The target is a DUF3293 domain-containing protein from an Opitutae bacterium.

Target sequence: MTLSPSPSRRGAFFFYADALAKTSMNPAYFETVFLVDPKFVGHPPERFAVITAHNPKDQLLDENENRRLLEKLEESLLDSDKSFFPVTGSSPDGTHKEAGFGISCTLREALCIGMGFNQNAIYWIERENLQVIECSSGKAQDLGSWKDRLRT

Starting minibinder sequence: SEVERFIEYMSREMSGRLSDEDRERALAILREFLDGDDPIYEGLRDRLSEMSADEVIDFLRRLLED

In silico complex, binder last:
Amino acid sequence: MTLSPSPSRRGAFFFYADALAKTSMNPAYFETVFLVDPKFVGHPPERFAVITAHNPKDQLLDENENRRLLEKLEESLLDSDKSFFPVTGSSPDGTHKEAGFGISCTLREALCIGMGFNQNAIYWIERENLQVIECSSGKAQDLGSWKDRLRT
Amino acid sequence: SEVERFIEYMSREMSGRLSDEDRERALAILREFLDGDDPIYEGLRDRLSEMSADEVIDFLRRLLED
Repeated sequence: MTLSPSPSRRGAFFFYADALAKTSMNPAYFETVFLVDPKFVGHPPERFAVITAHNPKDQLLDENENRRLLEKLEESLLDSDKSFFPVTGSSPDGTHKEAGFGISCTLREALCIGMGFNQNAIYWIERENLQVIECSSGKAQDLGSWKDRLRT
Repeated sequence: SEVERFIEYMSREMSGRLSDEDRERALAILREFLDGDDPIYEGLRDRLSEMSADEVIDFLRRLLED
């Protein structure tokens, strides 16, 4: 897990003239597998995102804080009438897990959700093609097939 | 308003970076984010205020590709 530096926040809608920082995604984002209950596996949406609210800005939070943030994400999805299913992102050895959701939505909606929950990246799946996308830049890296990362 | 000031600022920052057509499209998307009531946009304003103009432009440009 990578702790990325964050710029200082100034009041709403004010801008600051900091130099552009290079962003690097945690290498774990490229190795992630997805734990999904078998009942959700058979007919995935053609386009969906996997998004967690855990550990905003890649900074570890305690279990209670992460649970509260995930509950807020779920409430937002319900209030927006989104179709979603539980997905847990996991390291291949199972030692690091972040609960989240697979969300049937547009890419615009996915990036807005990730940004709104202070996630550095989200996963985007389009017709089995899996990408990880850095939220602030929109830069994407192909990770191959969703099925190859799926664990039931 | 703060939203109008931000829109004007970003319009100037996009000048020379995007075509007039893409700039209009990007600003419309940005206005939807800032003025919209959909709960999925909650918190987006604070995150946008932390980004440089270049980062906001790159973010919006990605959205134009959809």

Every structure and outcome here comes from computational prediction, with no measured affinity behind it.

What happens with methionine in place of the binder's Ile40 and tryptophan in place of its Leu63? Ile40, in helix 3, rests against target Glu109 and Ile113, while Leu63, in helix 4, meets target Arg108.

Prediction: The variant scores far below the starting design, which remains the parent. No reliable bound arrangement emerges. One or both new side chains may fit poorly, but their effects cannot be separated.

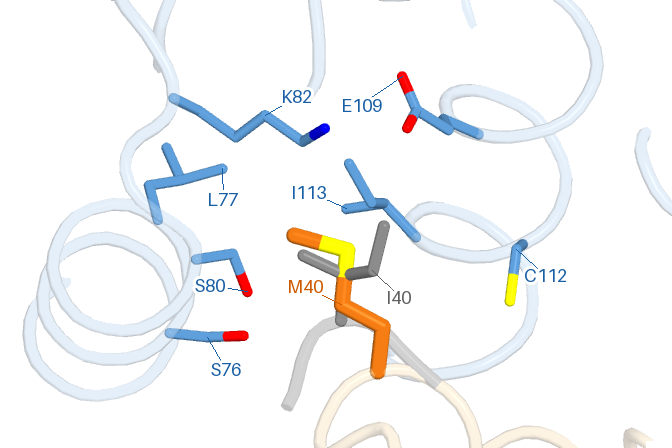
Methionine (orange) in place of binder Ile40 (gray), with target residues in blue, including Ser80, Glu109 and Ile113. In every panel, a dashed line is a polar contact in that particular model; some don't hold up in repeat predictions, and the text doesn't count them.

How does the binder fare with aspartate in place of both Ser1 and Ser52? Neither loop serine has a lasting contact with the target.

Prediction: It scores about level with the parent, which is kept. The aspartates find no steady partners either, which may explain the tie, although a few contacts appear elsewhere, including a hydrogen bond from binder Arg47 to target Asn118.

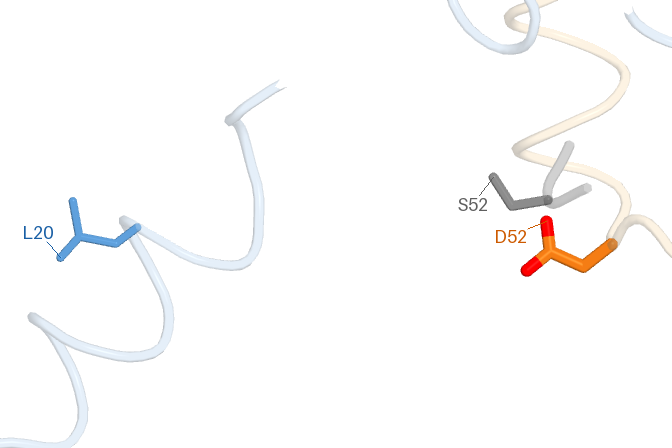
Aspartate in place of binder Ser52, with target Leu20.

What about glutamine in place of Glu42 and glycine in place of Glu50, both in the binder's helix 3? Glu42 only grazes target Gly116, and Glu50 forms a salt bridge with target Lys57.

Prediction: The pair is computed to be neutral, and the parent stays. Neither new residue holds on to the target. The binder shifts, trading some packing for new contacts through its Arg47 and Phe59, so the salt bridge appears dispensable.

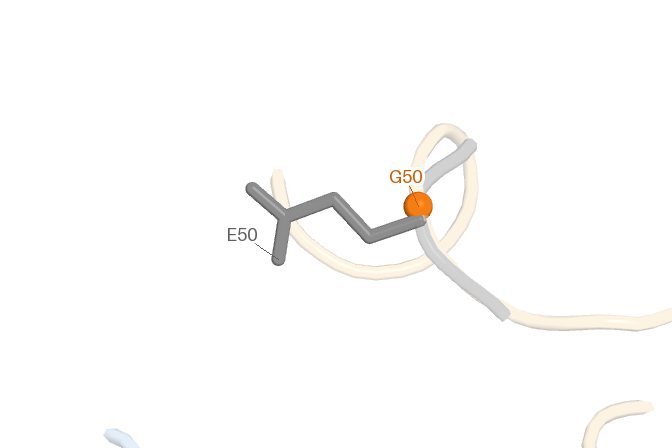
Glycine in place of binder Glu50, with the parent overlaid on the new pose and no target residue near enough to draw.

What comes of leucine in place of Ile29 and isoleucine in place of Val56? In the binder's helix 2, Ile29 leans on target Arg108, while Val56 in its helix 4 has no regular target partner.

Prediction: This variant is predicted to bind more tightly and becomes the parent. Leu29 still meets target Arg108, and Ile56 stays off the interface, but the binder settles differently. Its Arg47 hydrogen-bonds to target Asn118, its Phe59 reaches target Cys112 and its Arg62 reaches target Ser137, while its Phe33 and Leu44 give up some packing. Reshaped hydrophobic side chains may adjust how the helices sit, though neither replacement can be credited alone.

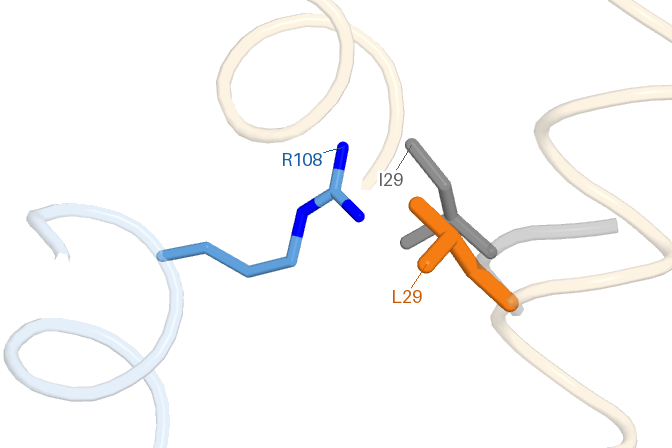
Leucine in place of binder Ile29, with target Arg108.

What does asparagine in place of Phe59 do? This ring in the binder's helix 4 lies against target Leu111, Cys112 and Met115.

Prediction: The replacement is computed to be strongly unfavorable and is dropped. The binder can no longer be placed on the target with confidence. A small polar amide probably cannot cover the nonpolar patch beneath the ring.

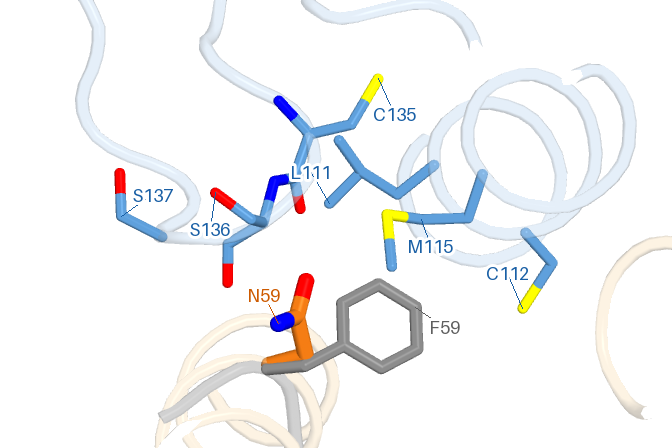
Asparagine in place of binder Phe59, overlaid on the parent's pose, with target residues including Leu111, Cys112 and Met115.

And tyrosine in place of Phe59, together with phenylalanine in place of Arg62? Binder Phe59 covers that same patch. Arg62, a helical turn away, touches target Ser137 and Gly138 and hydrogen-bonds to the glycine's backbone.

Prediction: The variant scores below the parent and is set aside. Tyr59 keeps only target Met115, while Phe62 spreads over target Leu111 and Ser136 through Gly138 without the hydrogen bond. Binder Leu63 also loses target Leu111. The hydroxyl may suit the patch poorly, or the added ring may crowd its neighbors.

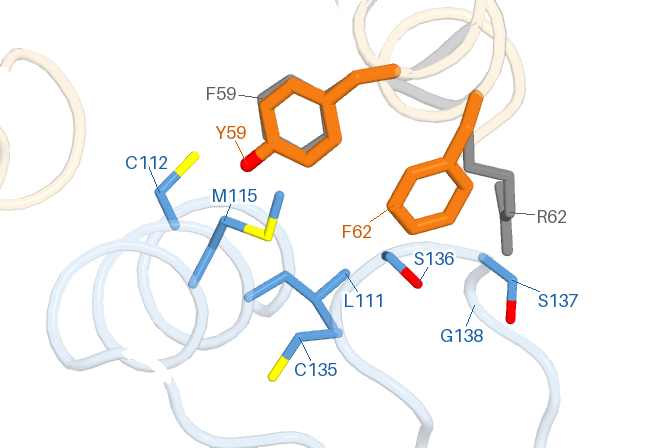
Phenylalanine in place of binder Arg62 and tyrosine in place of Phe59, with the parent overlaid on the new pose, beside target residues including Leu111, Met115 and Ser137.

What follows from valine in place of Ile40 and asparagine in place of Arg47? Along the binder's helix 3, Ile40 contacts target Glu109 and Ile113, and Arg47 lies on target Met115 while hydrogen-bonding to target Asn118.

Prediction: The variant is predicted to bind more weakly, so the parent stands. Val40 retains target Ile113 but loses Glu109. Asn47 gives up the packing on target Met115, yet hydrogen-bonds to target Asn118 and the backbone of Met115 and Gly116. Binder Glu32 gains a salt bridge with target Arg108. These polar gains apparently fall short of replacing the lost packing.

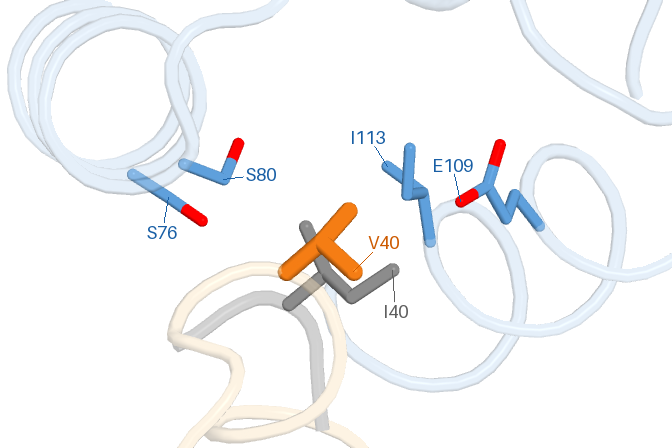
Valine in place of binder Ile40, with target Ser76, Ser80, Glu109 and Ile113.

What does valine in place of Ile40 do by itself? The binder's isoleucine again starts out against target Glu109 and Ile113.

Prediction: This variant scores far below the parent and is discarded. Val40 touches only target Ile113, and binder Phe59 slips off target Leu111. Isoleucine's extra carbon seems to provide reach that helps seat the binder. The comparison also suggests that Asn47 softens the loss in the previous variant.

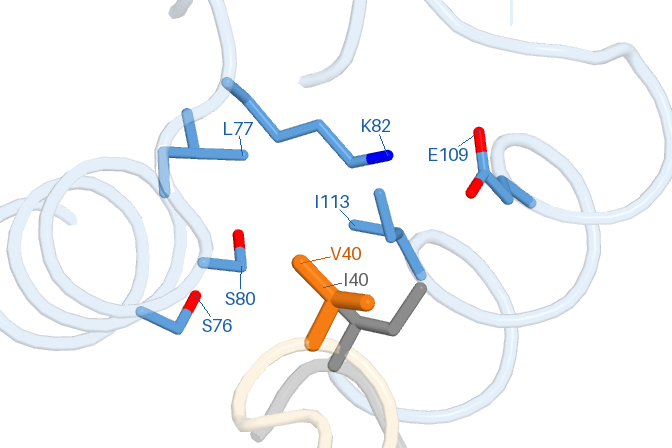
Valine alone in place of binder Ile40, with target residues including Ser80, Glu109 and Ile113.

How about valine in place of Asp66? This aspartate, at the binder's C-terminus, has no settled contact with the target.

Prediction: The replacement is computed to be favorable and joins the parent. Val66 nestles against target Leu107, Arg108 and Leu111. As the pose shifts, binder Leu63 reaches target Cys112, and the backbone of binder Ile40 hydrogen-bonds to target Ser80. A nonpolar side chain here likely extends the hydrophobic interface over leucines that a carboxylate would cover poorly.

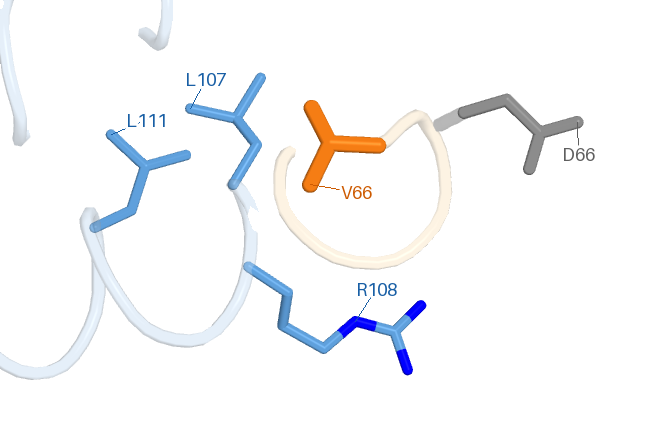
Valine in place of binder Asp66, with the parent overlaid on the new pose, beside target Leu107, Arg108 and Leu111.

What is the effect of tryptophan in place of Tyr9 and arginine in place of Glu55? These binder residues, in helices 1 and 4, do not consistently touch the target.

Prediction: Predicted binding is essentially unchanged, and the parent is retained. Trp9 finds no steady partner and Arg55 merely brushes target Ser136, probably too little to matter.

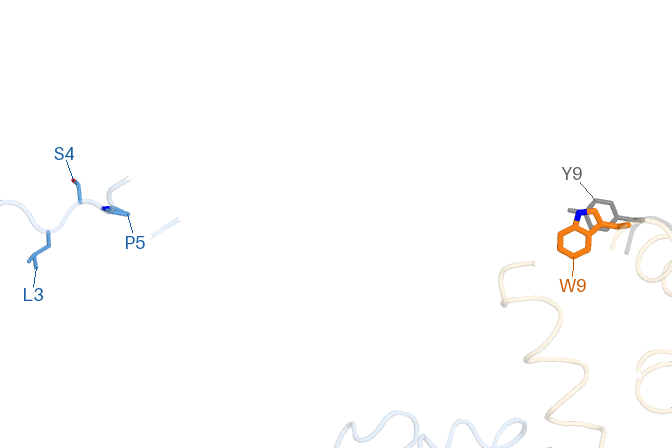
Tryptophan in place of binder Tyr9, with target Leu3, Ser4 and Pro5.

What if the binder has alanine in place of Leu34 and glutamate in place of Asp54? Neither Leu34 in helix 2 nor Asp54 in helix 4 maintains a target contact.

Prediction: The pair scores below the parent and is not kept. The new residues also stay off the interface, but the binder moves. Its Asp38 and Ile40 lose hydrogen bonds to target Ser80, and Ile40 slides from target Glu109 toward Ser76 and Leu77. Leu34 might support the binder's own fold, though the two replacements are not tested separately.

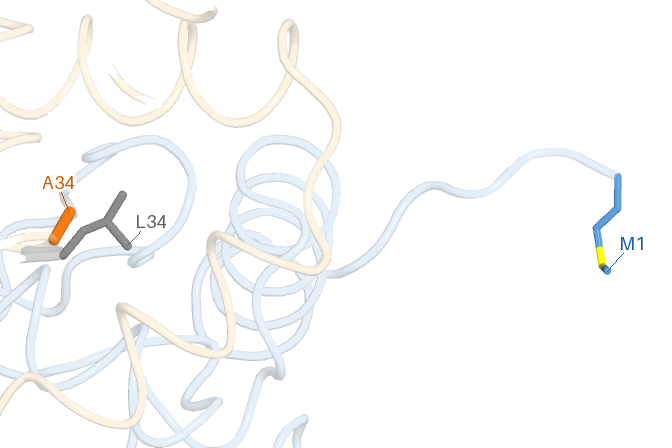
Alanine in place of binder Leu34, with target Met1.

How does lysine in place of Leu44 fare? This leucine in the binder's helix 3 sits against target Cys112 and Met115.

Prediction: The variant is predicted to bind much more weakly, leaving the parent in place. No dependable pose is found. The likely cost is burying a charge against nonpolar, sulfur-containing side chains that cannot balance it.

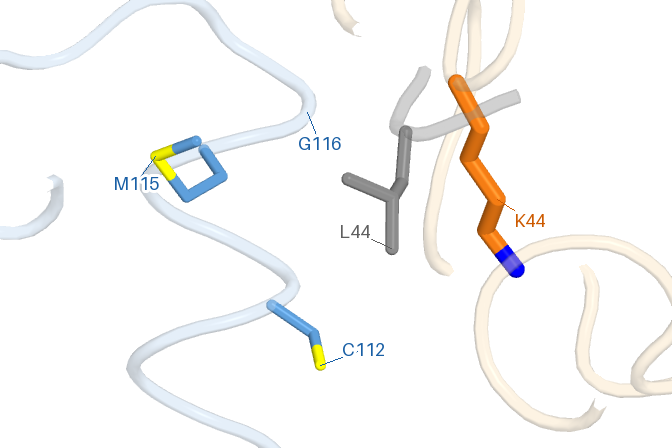
Lysine in place of binder Leu44, with target Cys112, Met115 and Gly116.

What results from glutamate in place of Asp58 and alanine in place of Arg62? In the binder's helix 4, Asp58 lacks a steady target partner, while Arg62 contacts target Ser137 and Gly138, with a hydrogen bond to the latter's backbone.

Prediction: The variant scores above the parent and takes its place. Glu58 lies along target Ser136 and Ser137, Ala62 keeps contact with Ser137, and binder Phe59 now reaches target Cys135. More length at 58 and less bulk at 62 may let the helix fit this target loop better, although the gain belongs to the pair.

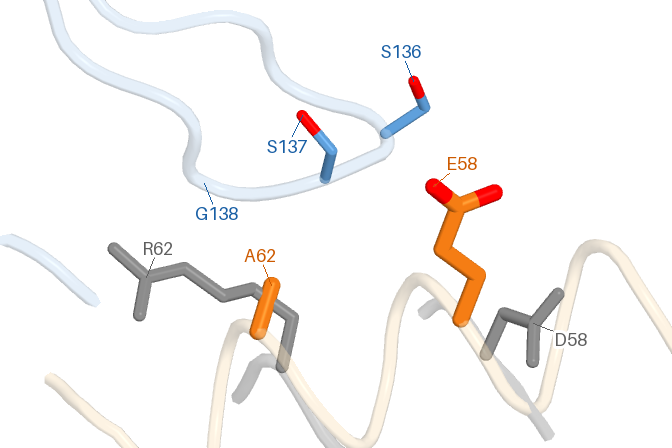
Alanine in place of binder Arg62 and glutamate in place of Asp58, with target Ser136, Ser137 and Gly138.

What happens with tyrosine in place of Phe33? From the binder's helix 2, this ring touches target Cys112.

Prediction: The replacement is computed to be highly unfavorable, and the parent keeps its phenylalanine. Tyr33 has no stable target contact, and new contacts from binder Ile40 and Arg47 do not compensate. The added hydroxyl may lack room or a hydrogen-bonding partner.

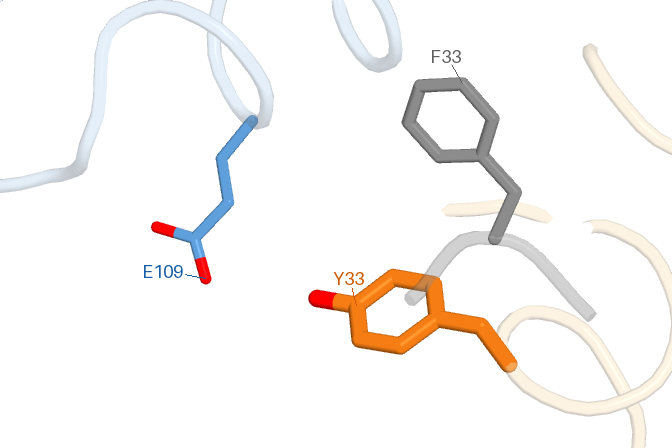
Tyrosine in place of binder Phe33, with the parent overlaid on the new pose, beside target Glu109.

What about aspartate in place of Glu4? This residue in the binder's helix 1 has no persistent target contact.

Prediction: The variant scores about the same, and the parent carries on. Asp4 keeps the charge and also stays clear of the target, so presumably little changes.

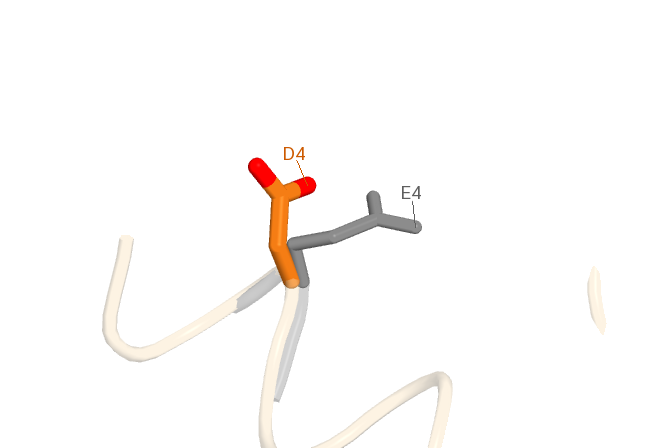
Aspartate in place of binder Glu4, with no target residue close enough to show.

And how does alanine in place of Val3 fare? This valine, also in the binder's helix 1, makes no regular contact with the target.

Prediction: The replacement is computed to be neutral and is not adopted. Ala3 likewise sits off the interface, where a smaller side chain seems to be tolerated.

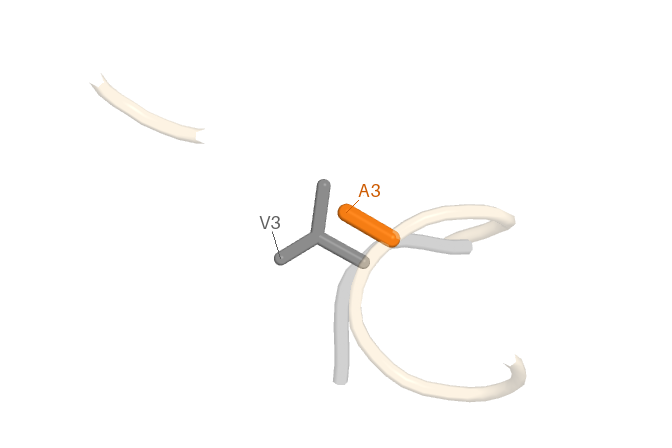
Alanine in place of binder Val3, with no target residue within drawing range.

The best design overall carries Leu29, Ile56, Glu58, Ala62 and Val66. It scores far above the starting design, and its interface is predicted with confidence.

Final sequence: SEVERFIEYMSREMSGRLSDEDRERALALLREFLDGDDPIYEGLRDRLSEMSADEIIEFLRALLEV

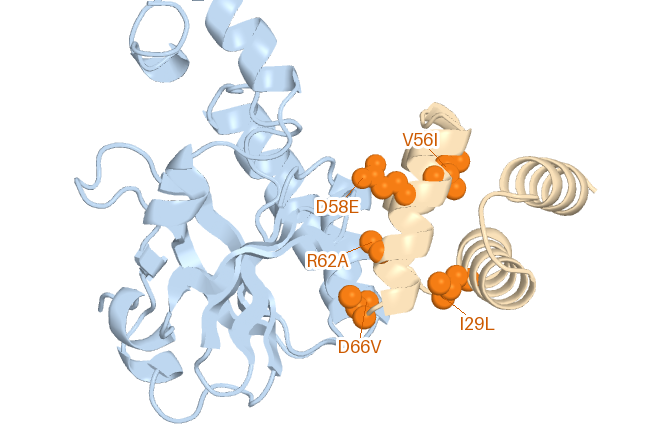
The whole final complex, with the target pale blue, the binder pale orange and the side chains that differ from the start as orange spheres.

Against this target, the predictions favor a nonpolar binder face over the target helix bearing Leu111, Cys112 and Met115. Binder Phe33, Leu44 and Phe59 form its center, with Leu63 alongside and an isoleucine at 40 reaching target Glu109 and Ile113. A small hydrophobic residue such as valine at binder position 66 extends the face to target Leu107. Around the edge, the favored design sets Leu29 against target Arg108, hydrogen-bonds Arg47 to target Asn118, and pairs Glu58 with a small Ala62 beside the target loop at Ser136 and Ser137.

The predictions argue against charged or polar groups at binder positions 33, 44 and 59, even a single added hydroxyl at 33, and against shortening Ile40. Replacements tried in helix 1 make little difference, but other residues off the interface deserve care, since changing binder Leu34 and Asp54 together shifts the pose and weakens predicted binding.